# Shaping a nanobody against Blautia TnpV

The starting design is a 119-residue nanobody that rests against a mostly helical face of the TnpV protein from Blautia.

Target sequence, possibly a single domain: MEEEKKKCYYRSMGNKRGFERAAGLEADRRLMESYYPRRAGLLKALVTDECDRLEYEGSFIYDEYPDRRNIERICREISSQAREYPELQAMEKKEEGEAELLDEFIGALFCQEIHQRRCMRKLLR

Starting nanobody: QVKLQESGGGLVQPGESLTLSCAVSVRISDALRMGWYRQAPGKQREMVASIFRNGFTSYLDSVKGRFTVSRDNTKNTVKLQMNSLKPEDTAIYYCNAFIIGGSSADNYWGQGTQVTVSS

The predicted pose of the binder on its target:
């Protein structure tokens, strides 16, 4: 539904070349995700789901300078969701004084996903 | 309005199999993730099986290898194949879907279907 609306909108505005390039890049991204190891794939899925929730007009992920507090809040929400899945719970075993590996992964994946979405928007404009 | 309706529950003997099905009133290709939860009397609801848009799945440890979650976009259903059922699997099973509705996404729940494994 969302993809169909975006496709129709861009076609009517004459941005066909940008849409075709973006579609090819997205297809390749999904192919690469299919190669992810199990834990990474589950964590990526959670990050992608949350970013899909944030894919709307006026979302902070498209601000010129997104507020760090919003990024950190979303990452905490993803971390909370991740604890529901046994595969990701095992990543929380840490000695005192060590950084939480799960949270570091979430931060990196979230910022990478936002960056890719920001790049995609530039291609379509 | 998003509606989820479970079916396929019932009374079975240990070692038997059941297939739960969840009919969804909207295209499940719009669902970010779907799955099955269960709640036994006096216990908290727990995640049993989840399936993500990218095809990855997650299972409760005690059902891993016995249960299989799948989605069928053509029939607009999500299924839970439950093999080698045990008395401890007795619970009400709920279908869950996380679906984008307009500018946000929400969790949706079915009414539940009873699964009873006699001992």
């Amino acid at each position: 539904m969302e993809e169909e609306k975006k496709k129709c909108y861009y076609r009517s505005m004459g941005n066909k070349r940008g849409f075709e390039r973006a579609a090819g890049l997205e297809a390749d991204r999904r192919l690469m995700e299919s190669y992810y190891p199990r834990r990474a794939g589950l964590l990526k899925a959670l990050v992608t789901d949350e970013c899909d929730r944030l894919e709307y007009e006026g979302s902070f992920i498209y601000d010129e300078y997104p507020d760090r507090r919003n990024i950190e809040r979303i990452c905490r929400e993803i971390s909370s969701q991740a604890r529901e899945y046994p595969e990701l719970q095992a990543m929380e075993k840490k000695e005192e004084g060590e950084a939480e590996l799960l949270d570091e992964f979430i931060g990196a994946l979230f910022c990478q996903e936002i960056h890719q979405r920001r790049c995609m928007r530039k291609l379509l404009r | 309005q998003v509606k989820l309706q479970e079916s396929g529950g019932g009374l079975v003997q240990p070692g038997e199999s059941l297939t739960l099905s969840c009919a969804v009133s909207v295209r499940i290709s719009d669902a970010l993730r779907m799955g099955w939860y269960r709640q036994a009397p006096g216990k908290q609801r727990e995640m049993v099986a989840s399936i993500f848009r990218n095809g990855f799945t997650s299972y409760l440890d005690s059902v891993k290898g016995r249960f299989t979650v799948s989605r069928d976009n053509t029939k607009n259903t999500v299924k839970l194949q439950m093999n080698s059922l045990k008395p401890e699997d007795t619970a009400i099973y709920y279908c869950n879907a996380f679906i984008i509705g307009g500018s946000s996404a929400d969790n949706y729940w079915g009414q539940g279907t009873q699964v009873t494994v006699s001992s």

Numbering runs sequentially along each chain, without an antibody scheme, and every replacement is in the binder. All structures and outcomes here are computed by prediction, and none is measured in an assay.

The binder's CDR1 meets target Asp49, Asp52 and Gln81. Its CDR2 covers the helix from target Arg38 to Leu46 and reaches Tyr85 and Asp52. CDR3 lies by target Arg53, while framework residues touch target Glu84, Tyr85 and Glu87. Each design is compared with the baseline, the best design so far.

## The CDR loops on the helical face

What happens with Leu32→Phe in CDR1 and Phe98→Arg in CDR3? Predicted binding is improved, and this becomes the baseline. Position 32 keeps target Asp49 and trades Asp52 for target Arg53. Position 98 leaves that arginine and only grazes target Glu84, while binder Arg53 gains a salt bridge to target Asp49. Positive charge may suit this acidic area, but neither replacement can take sole credit.

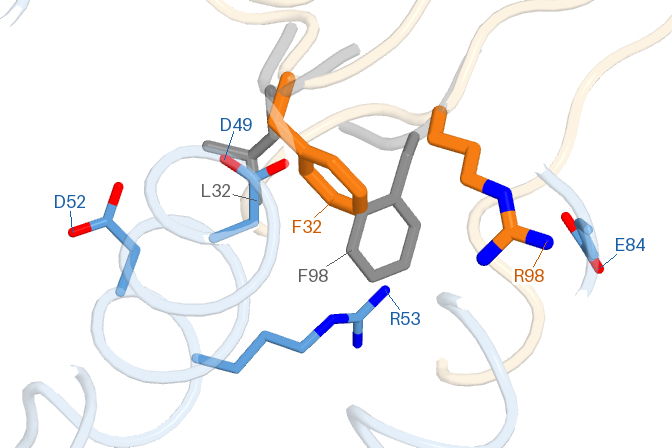
Leu32→Phe and Phe98→Arg near target Asp49, Asp52, Arg53 and Glu84, with old side chains gray, new ones orange and target residues blue. Dashes in these pictures mark polar contacts in a single prediction; the text goes by what most predictions agree on, which may be fewer bonds.

How do Ser50→Thr and Phe52→Ser fare in CDR2? They are expected to hurt badly, and no reliable binding arrangement emerges. Ser50 lightly touched target Tyr85, whereas Phe52 lay against Leu42, Ala45, Leu46 and Tyr85. Removing the ring from that hydrophobic patch is a plausible cause, though the threonine may contribute.

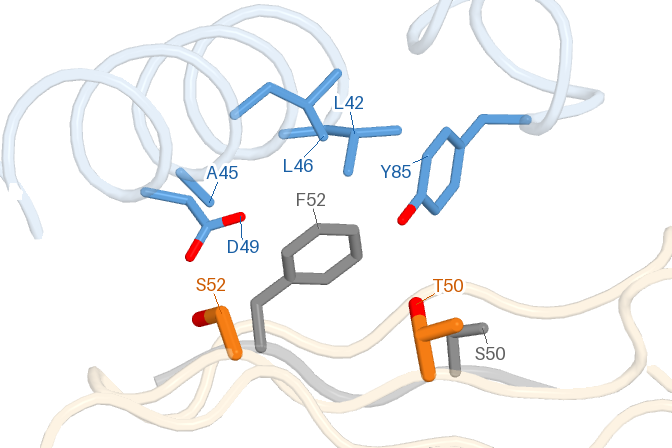
Ser50→Thr and Phe52→Ser beside target Leu42, Ala45, Leu46 and Tyr85.

What if Phe32→Leu restores the original CDR1 while Ser58→Ala changes CDR2? Predicted binding is improved, and both are carried forward. Leu32 keeps target Asp49 but leaves target Arg53. Ala58 still sits against target Leu42 and Tyr85, without serine's hydrogen bond to Glu87. Binder Ser50 gains a hydrogen bond to Tyr85, and binder Met47 regains contact with it. A small nonpolar group may suit this spot, although the pair does not isolate it.

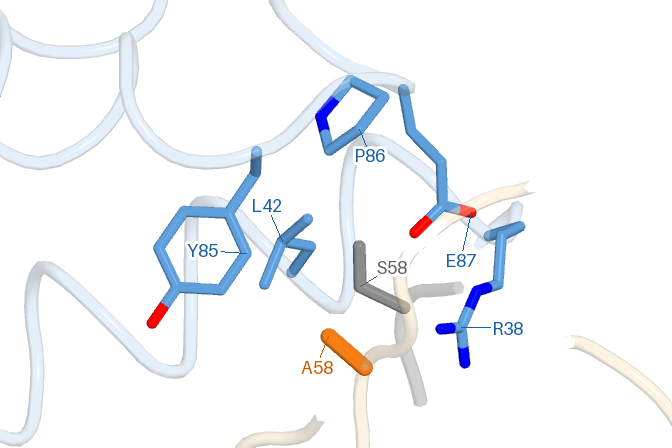
Ser58→Ala near target Leu42, Tyr85 and Glu87.

## Around target Asp49 and its neighbours

Does Arg33→Tyr suit CDR1? Predicted binding is sharply reduced. The arginine made a salt bridge and a backbone hydrogen bond with target Asp49, plus a hydrogen bond to Gln81. Tyrosine merely brushes target Asp49 and Tyr85, suggesting that a rigid, neutral ring fits poorly here.

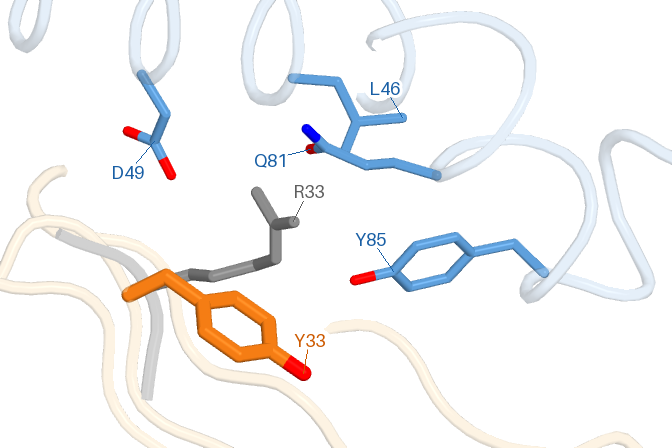
Arg33→Tyr among target Asp49, Gln81 and Tyr85.

What does Arg53→Met do in the binder's CDR2? It is expected to hurt. The salt bridge to target Asp52 disappears, and methionine finds no lasting contact. It is long and flexible like arginine, so the missing charge is the likely reason.

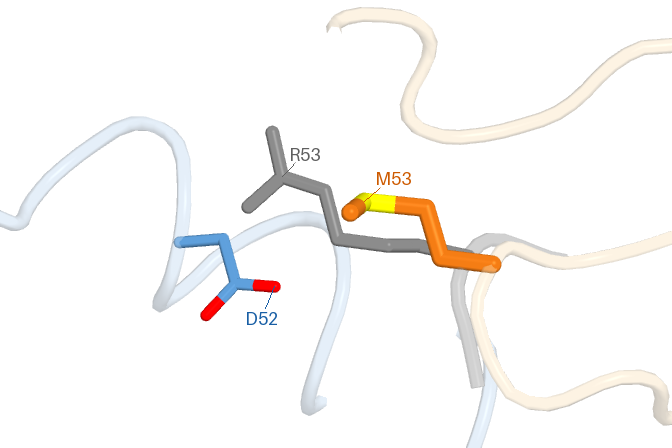
Binder Arg53→Met opposite target Asp52.

Can Phe52→Leu serve in CDR2? Predicted binding is greatly reduced. The ring reached target Leu42, Ala45, Leu46 and Asp49, while leucine reaches only Ala45 and Leu46. Binder Arg33 also loses its hydrogen bonds to Asp49 and Gln81. Being hydrophobic is apparently insufficient without the ring's breadth.

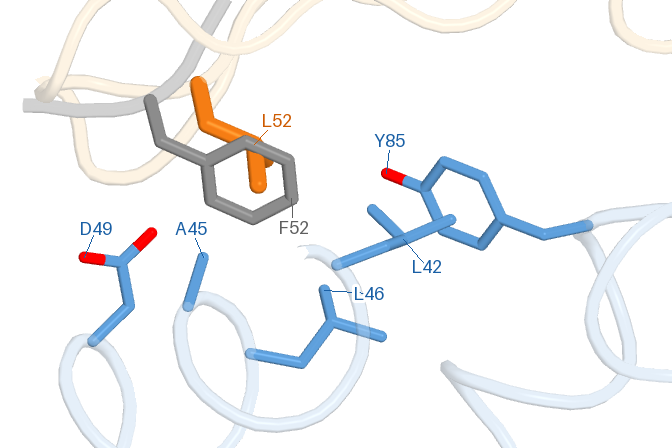
Phe52→Leu against target Leu42, Ala45, Leu46 and Asp49.

And if Phe52→Leu comes with Leu32→Ile in CDR1? Again the design is expected to hurt substantially. Ile32 touches target Asp49 as leucine did, but Leu52 now holds only target Ala45. Since Phe52→Leu alone causes a large predicted loss, this says little about isoleucine.

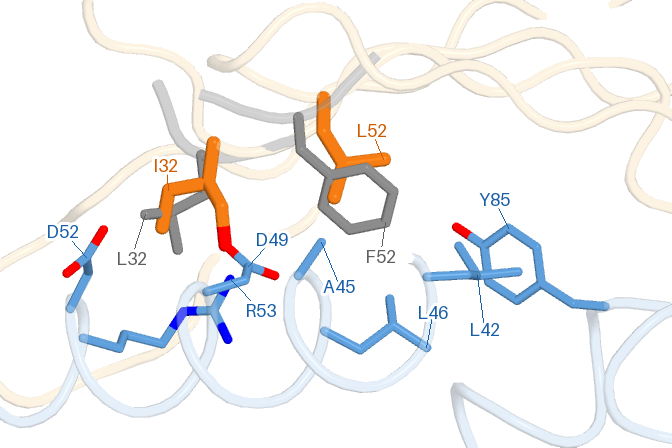
Phe52→Leu and Leu32→Ile near target Leu42, Ala45, Leu46 and Asp49.

## CDR2 beside target Leu42 and Tyr85

What follows from Leu32→Met in CDR1 with Ala58→Ile in CDR2? Predicted binding falls steeply. Met32 adds target Arg53 to its Asp49 contact, and Ile58 keeps alanine's partners, target Leu42 and Tyr85. However, binder Ser50 loses Tyr85, and binder Asp61 approaches the similarly charged target Glu87. The branched side chain may crowd its neighbours, though methionine could share the blame.

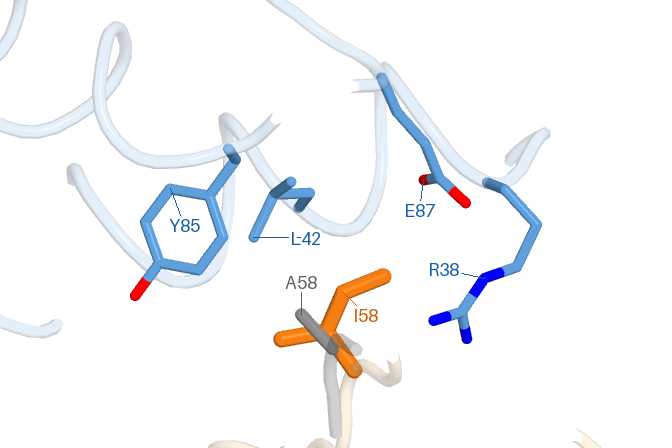
Ala58→Ile beside target Leu42, Tyr85 and Glu87.

How does CDR2 respond to Phe52→Trp with Ala58→Leu? The pair is expected to hurt severely. Trp52 adds target Tyr85 and a hydrogen bond to Asp49, and Leu58 adds target Glu87. Yet the nanobody shifts, breaking hydrogen bonds from its Arg33 to Gln81 and its Tyr37 to Glu84. The combined bulk seems to gain local contacts at the expense of the overall fit.

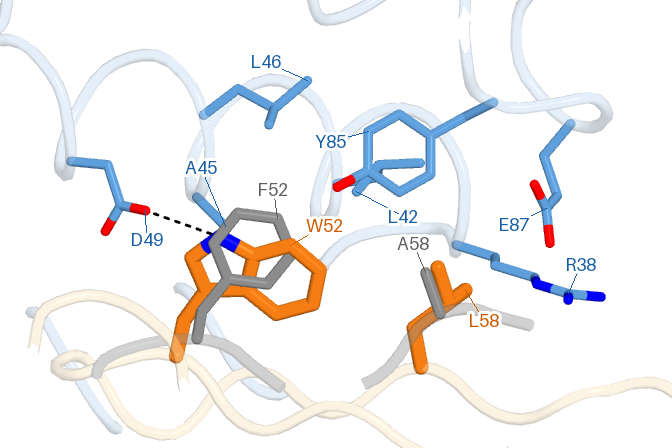
Phe52→Trp and Ala58→Leu near target Leu42, Leu46, Asp49, Tyr85 and Glu87.

## CDR1, CDR3 and the charged surface

What about Arg33→Gly in CDR1? Predicted binding is reduced, though less than with tyrosine. The salt bridge to target Asp49 and the Gln81 contacts vanish, but the backbone hydrogen bond to Asp49 survives. Keeping that bond may explain why glycine costs less than the ring.

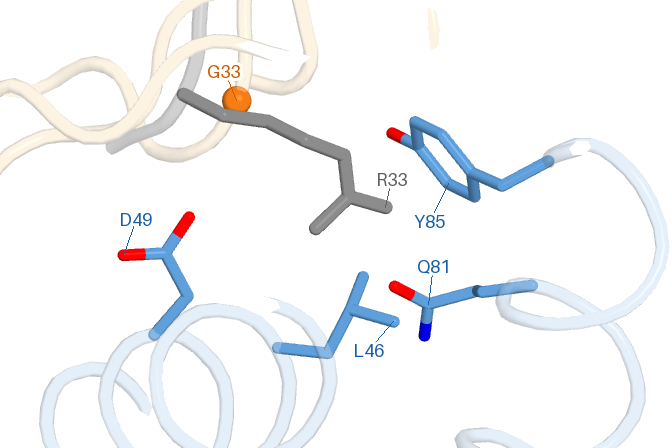
Arg33→Gly near target Asp49 and Gln81.

How do Arg98→Met and Ile100→Thr affect CDR3? Together they are expected to hurt. In this baseline, Arg98 forms a salt bridge with target Glu50, despite lying near the positive target Arg53. Methionine rests against that arginine but gives up the bridge, and Thr100 loses isoleucine's faint contacts with target Asp52 and Arg53. The lost charge pair is a reasonable suspect, though it is not isolated.

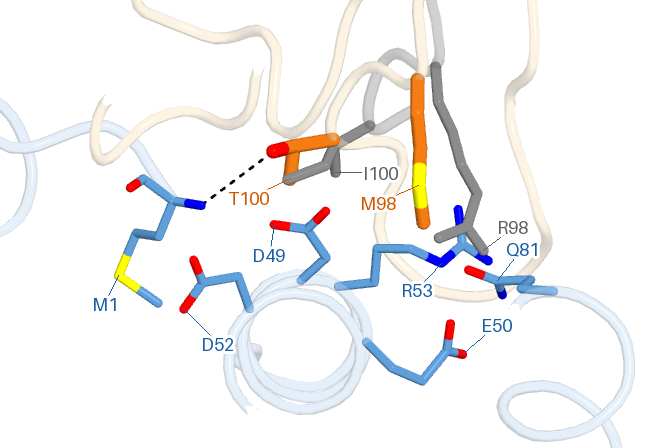
Arg98→Met and Ile100→Thr near target Glu50, Asp52 and Arg53.

What comes of Arg33→His in CDR1 with Ile100→Tyr in CDR3? Predicted binding is strongly reduced. His33 hydrogen-bonds to target Asp49 but lacks the salt bridge, the backbone bond and the Gln81 contacts. Tyr100 settles against target Arg53, while binder Ser103 loses target Tyr56. This is consistent with a ring fitting poorly at 33, though either replacement could be responsible.

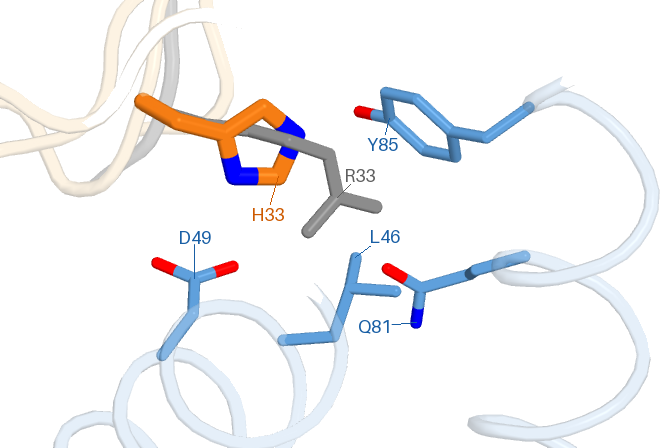
Arg33→His near target Asp49, Gln81 and Tyr85.

Is Leu32→Val in CDR1 tolerated alongside Arg53→Tyr in CDR2? A large reduction in binding is predicted. Val32 keeps target Asp49 and adds target Arg53. Tyr53 only skims target Arg30 and Asp49, and the salt bridge to Asp52 is gone. As with methionine, the lost charge probably matters, but valine's share is unknown.

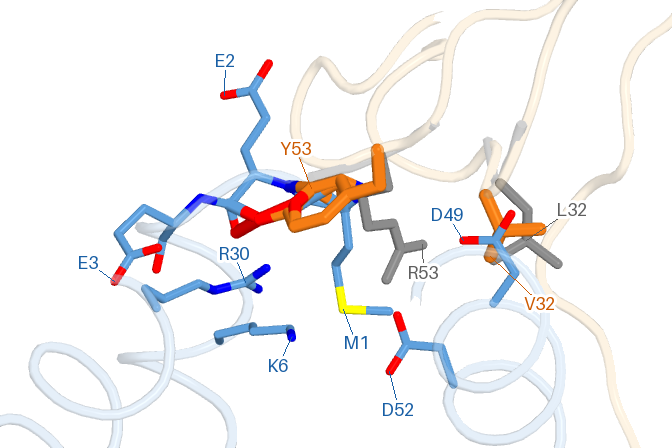
Binder Arg53→Tyr and Leu32→Val near target Arg30, Asp49 and Asp52.

Where does Arg33→Lys take CDR1? It is expected to help, and it joins the baseline. Lysine keeps the backbone hydrogen bond to target Asp49, and binder Arg53 gains one to the same residue. Arginine's salt bridge and Gln81 contacts are lost, so the contacts do not fully explain the gain. A slimmer positive side chain may let the loops settle while still complementing the acidic surface.

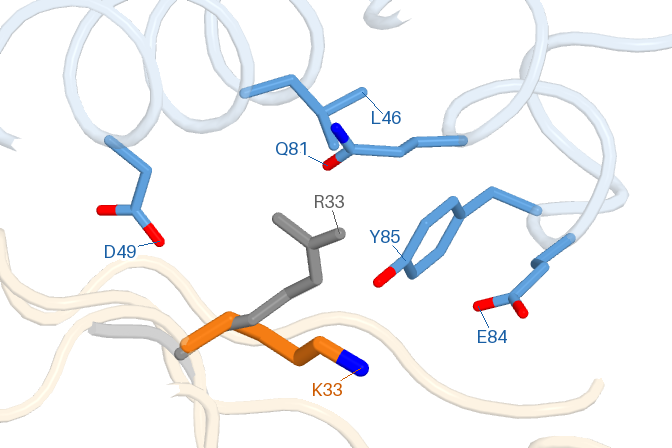
Arg33→Lys near target Asp49, Gln81 and Glu84.

## The edges of the hydrophobic patch

What if Ala58→Ser returns this CDR2 position to its original residue? Predicted binding is reduced. Serine keeps target Leu42 and Tyr85 and recovers the hydrogen bond to Glu87. However, binder Ser50 loses Tyr85, and binder Arg53 loses its backbone bond to Asp49. This single replacement shows that alanine is favored here, perhaps because it leaves its neighbours better placed.

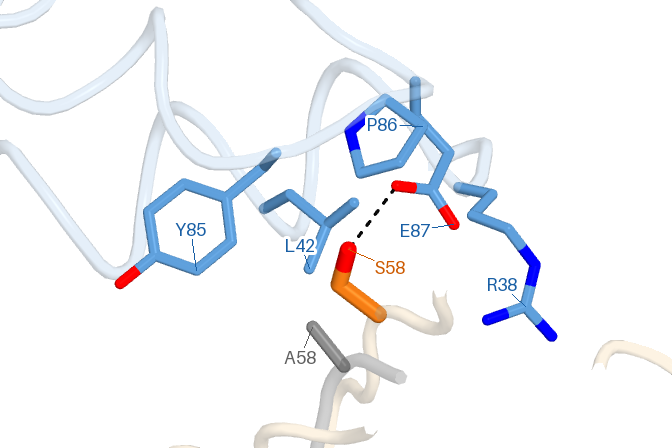
Ala58→Ser beside target Leu42, Tyr85 and Glu87.

How do Leu32→Phe in CDR1 and Tyr59→His in CDR2 work together? They are expected to hurt considerably. Phe32 adds target Arg53 to its Asp49 contact, and His59 grazes target Arg38 where tyrosine had no steady partner. Meanwhile, binder Lys33 loses its backbone bond to Asp49, and binder Tyr37 and Ser50 fit less closely against target Glu84 and Tyr85. Phe32 appeared in an earlier improvement, so either its context or the histidine may account for the difference.

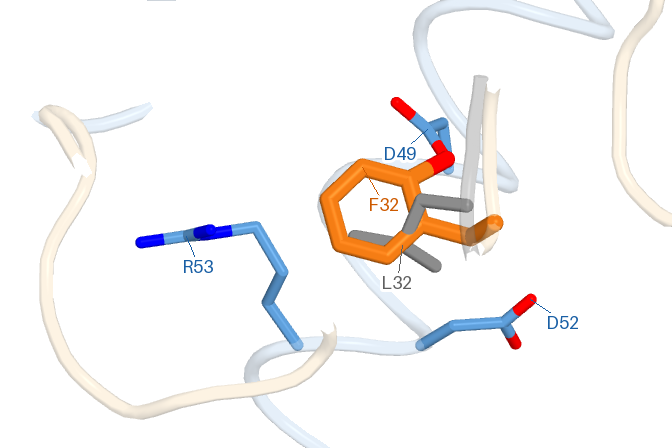
Leu32→Phe near target Asp49, Asp52 and Arg53.

## What the target wants

The best design overall carries Arg33→Lys, Ser58→Ala and Phe98→Arg. Its predicted binding is much improved over the start, and its interface is modelled with confidence.

Its sequence: QVKLQESGGGLVQPGESLTLSCAVSVRISDALKMGWYRQAPGKQREMVASIFRNGFTAYLDSVKGRFTVSRDNTKNTVKLQMNSLKPEDTAIYYCNARIIGGSSADNYWGQGTQVTVSS

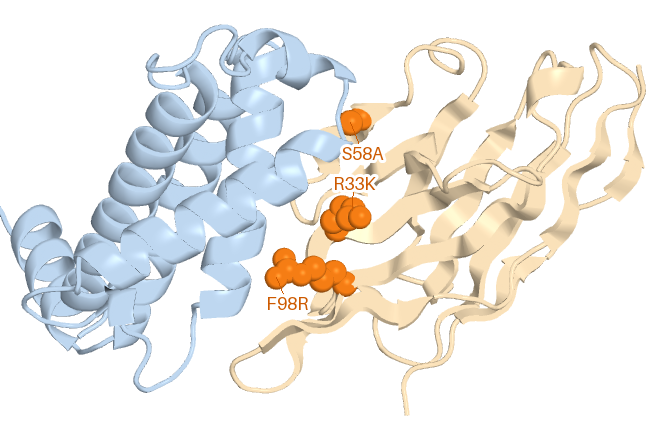
The whole final complex, with the target pale blue, the binder pale orange and side chains that differ from the start as orange spheres.

The predictions favor a closely fitted hydrophobic core. Binder Phe52 covers target Leu42, Ala45, Leu46 and Tyr85, with the small, nonpolar Ala58 alongside. Binder Phe56 extends that cover, and binder Tyr37, Met47 and Ser50 hold target Glu84 and Tyr85, although none of these four is varied alone.

Around the core, the predictions favor positive side chains. Binder Arg53 pairs with target Asp52, and Lys33 is preferred beside target Asp49, where it makes a backbone hydrogen bond. Binder Arg98 pairs with target Glu50, with support only from paired replacements. Leucine serves at binder position 32, though its alternatives are never isolated.

The predictions argue against shrinking binder Phe52, removing the positive charge at 33 or 53, and placing a ring at 33 or serine at 58. Designs with extra bulk at 52 or 58 also fare poorly, though always with a second replacement. A new contact is best judged by what happens to the rest of the interface.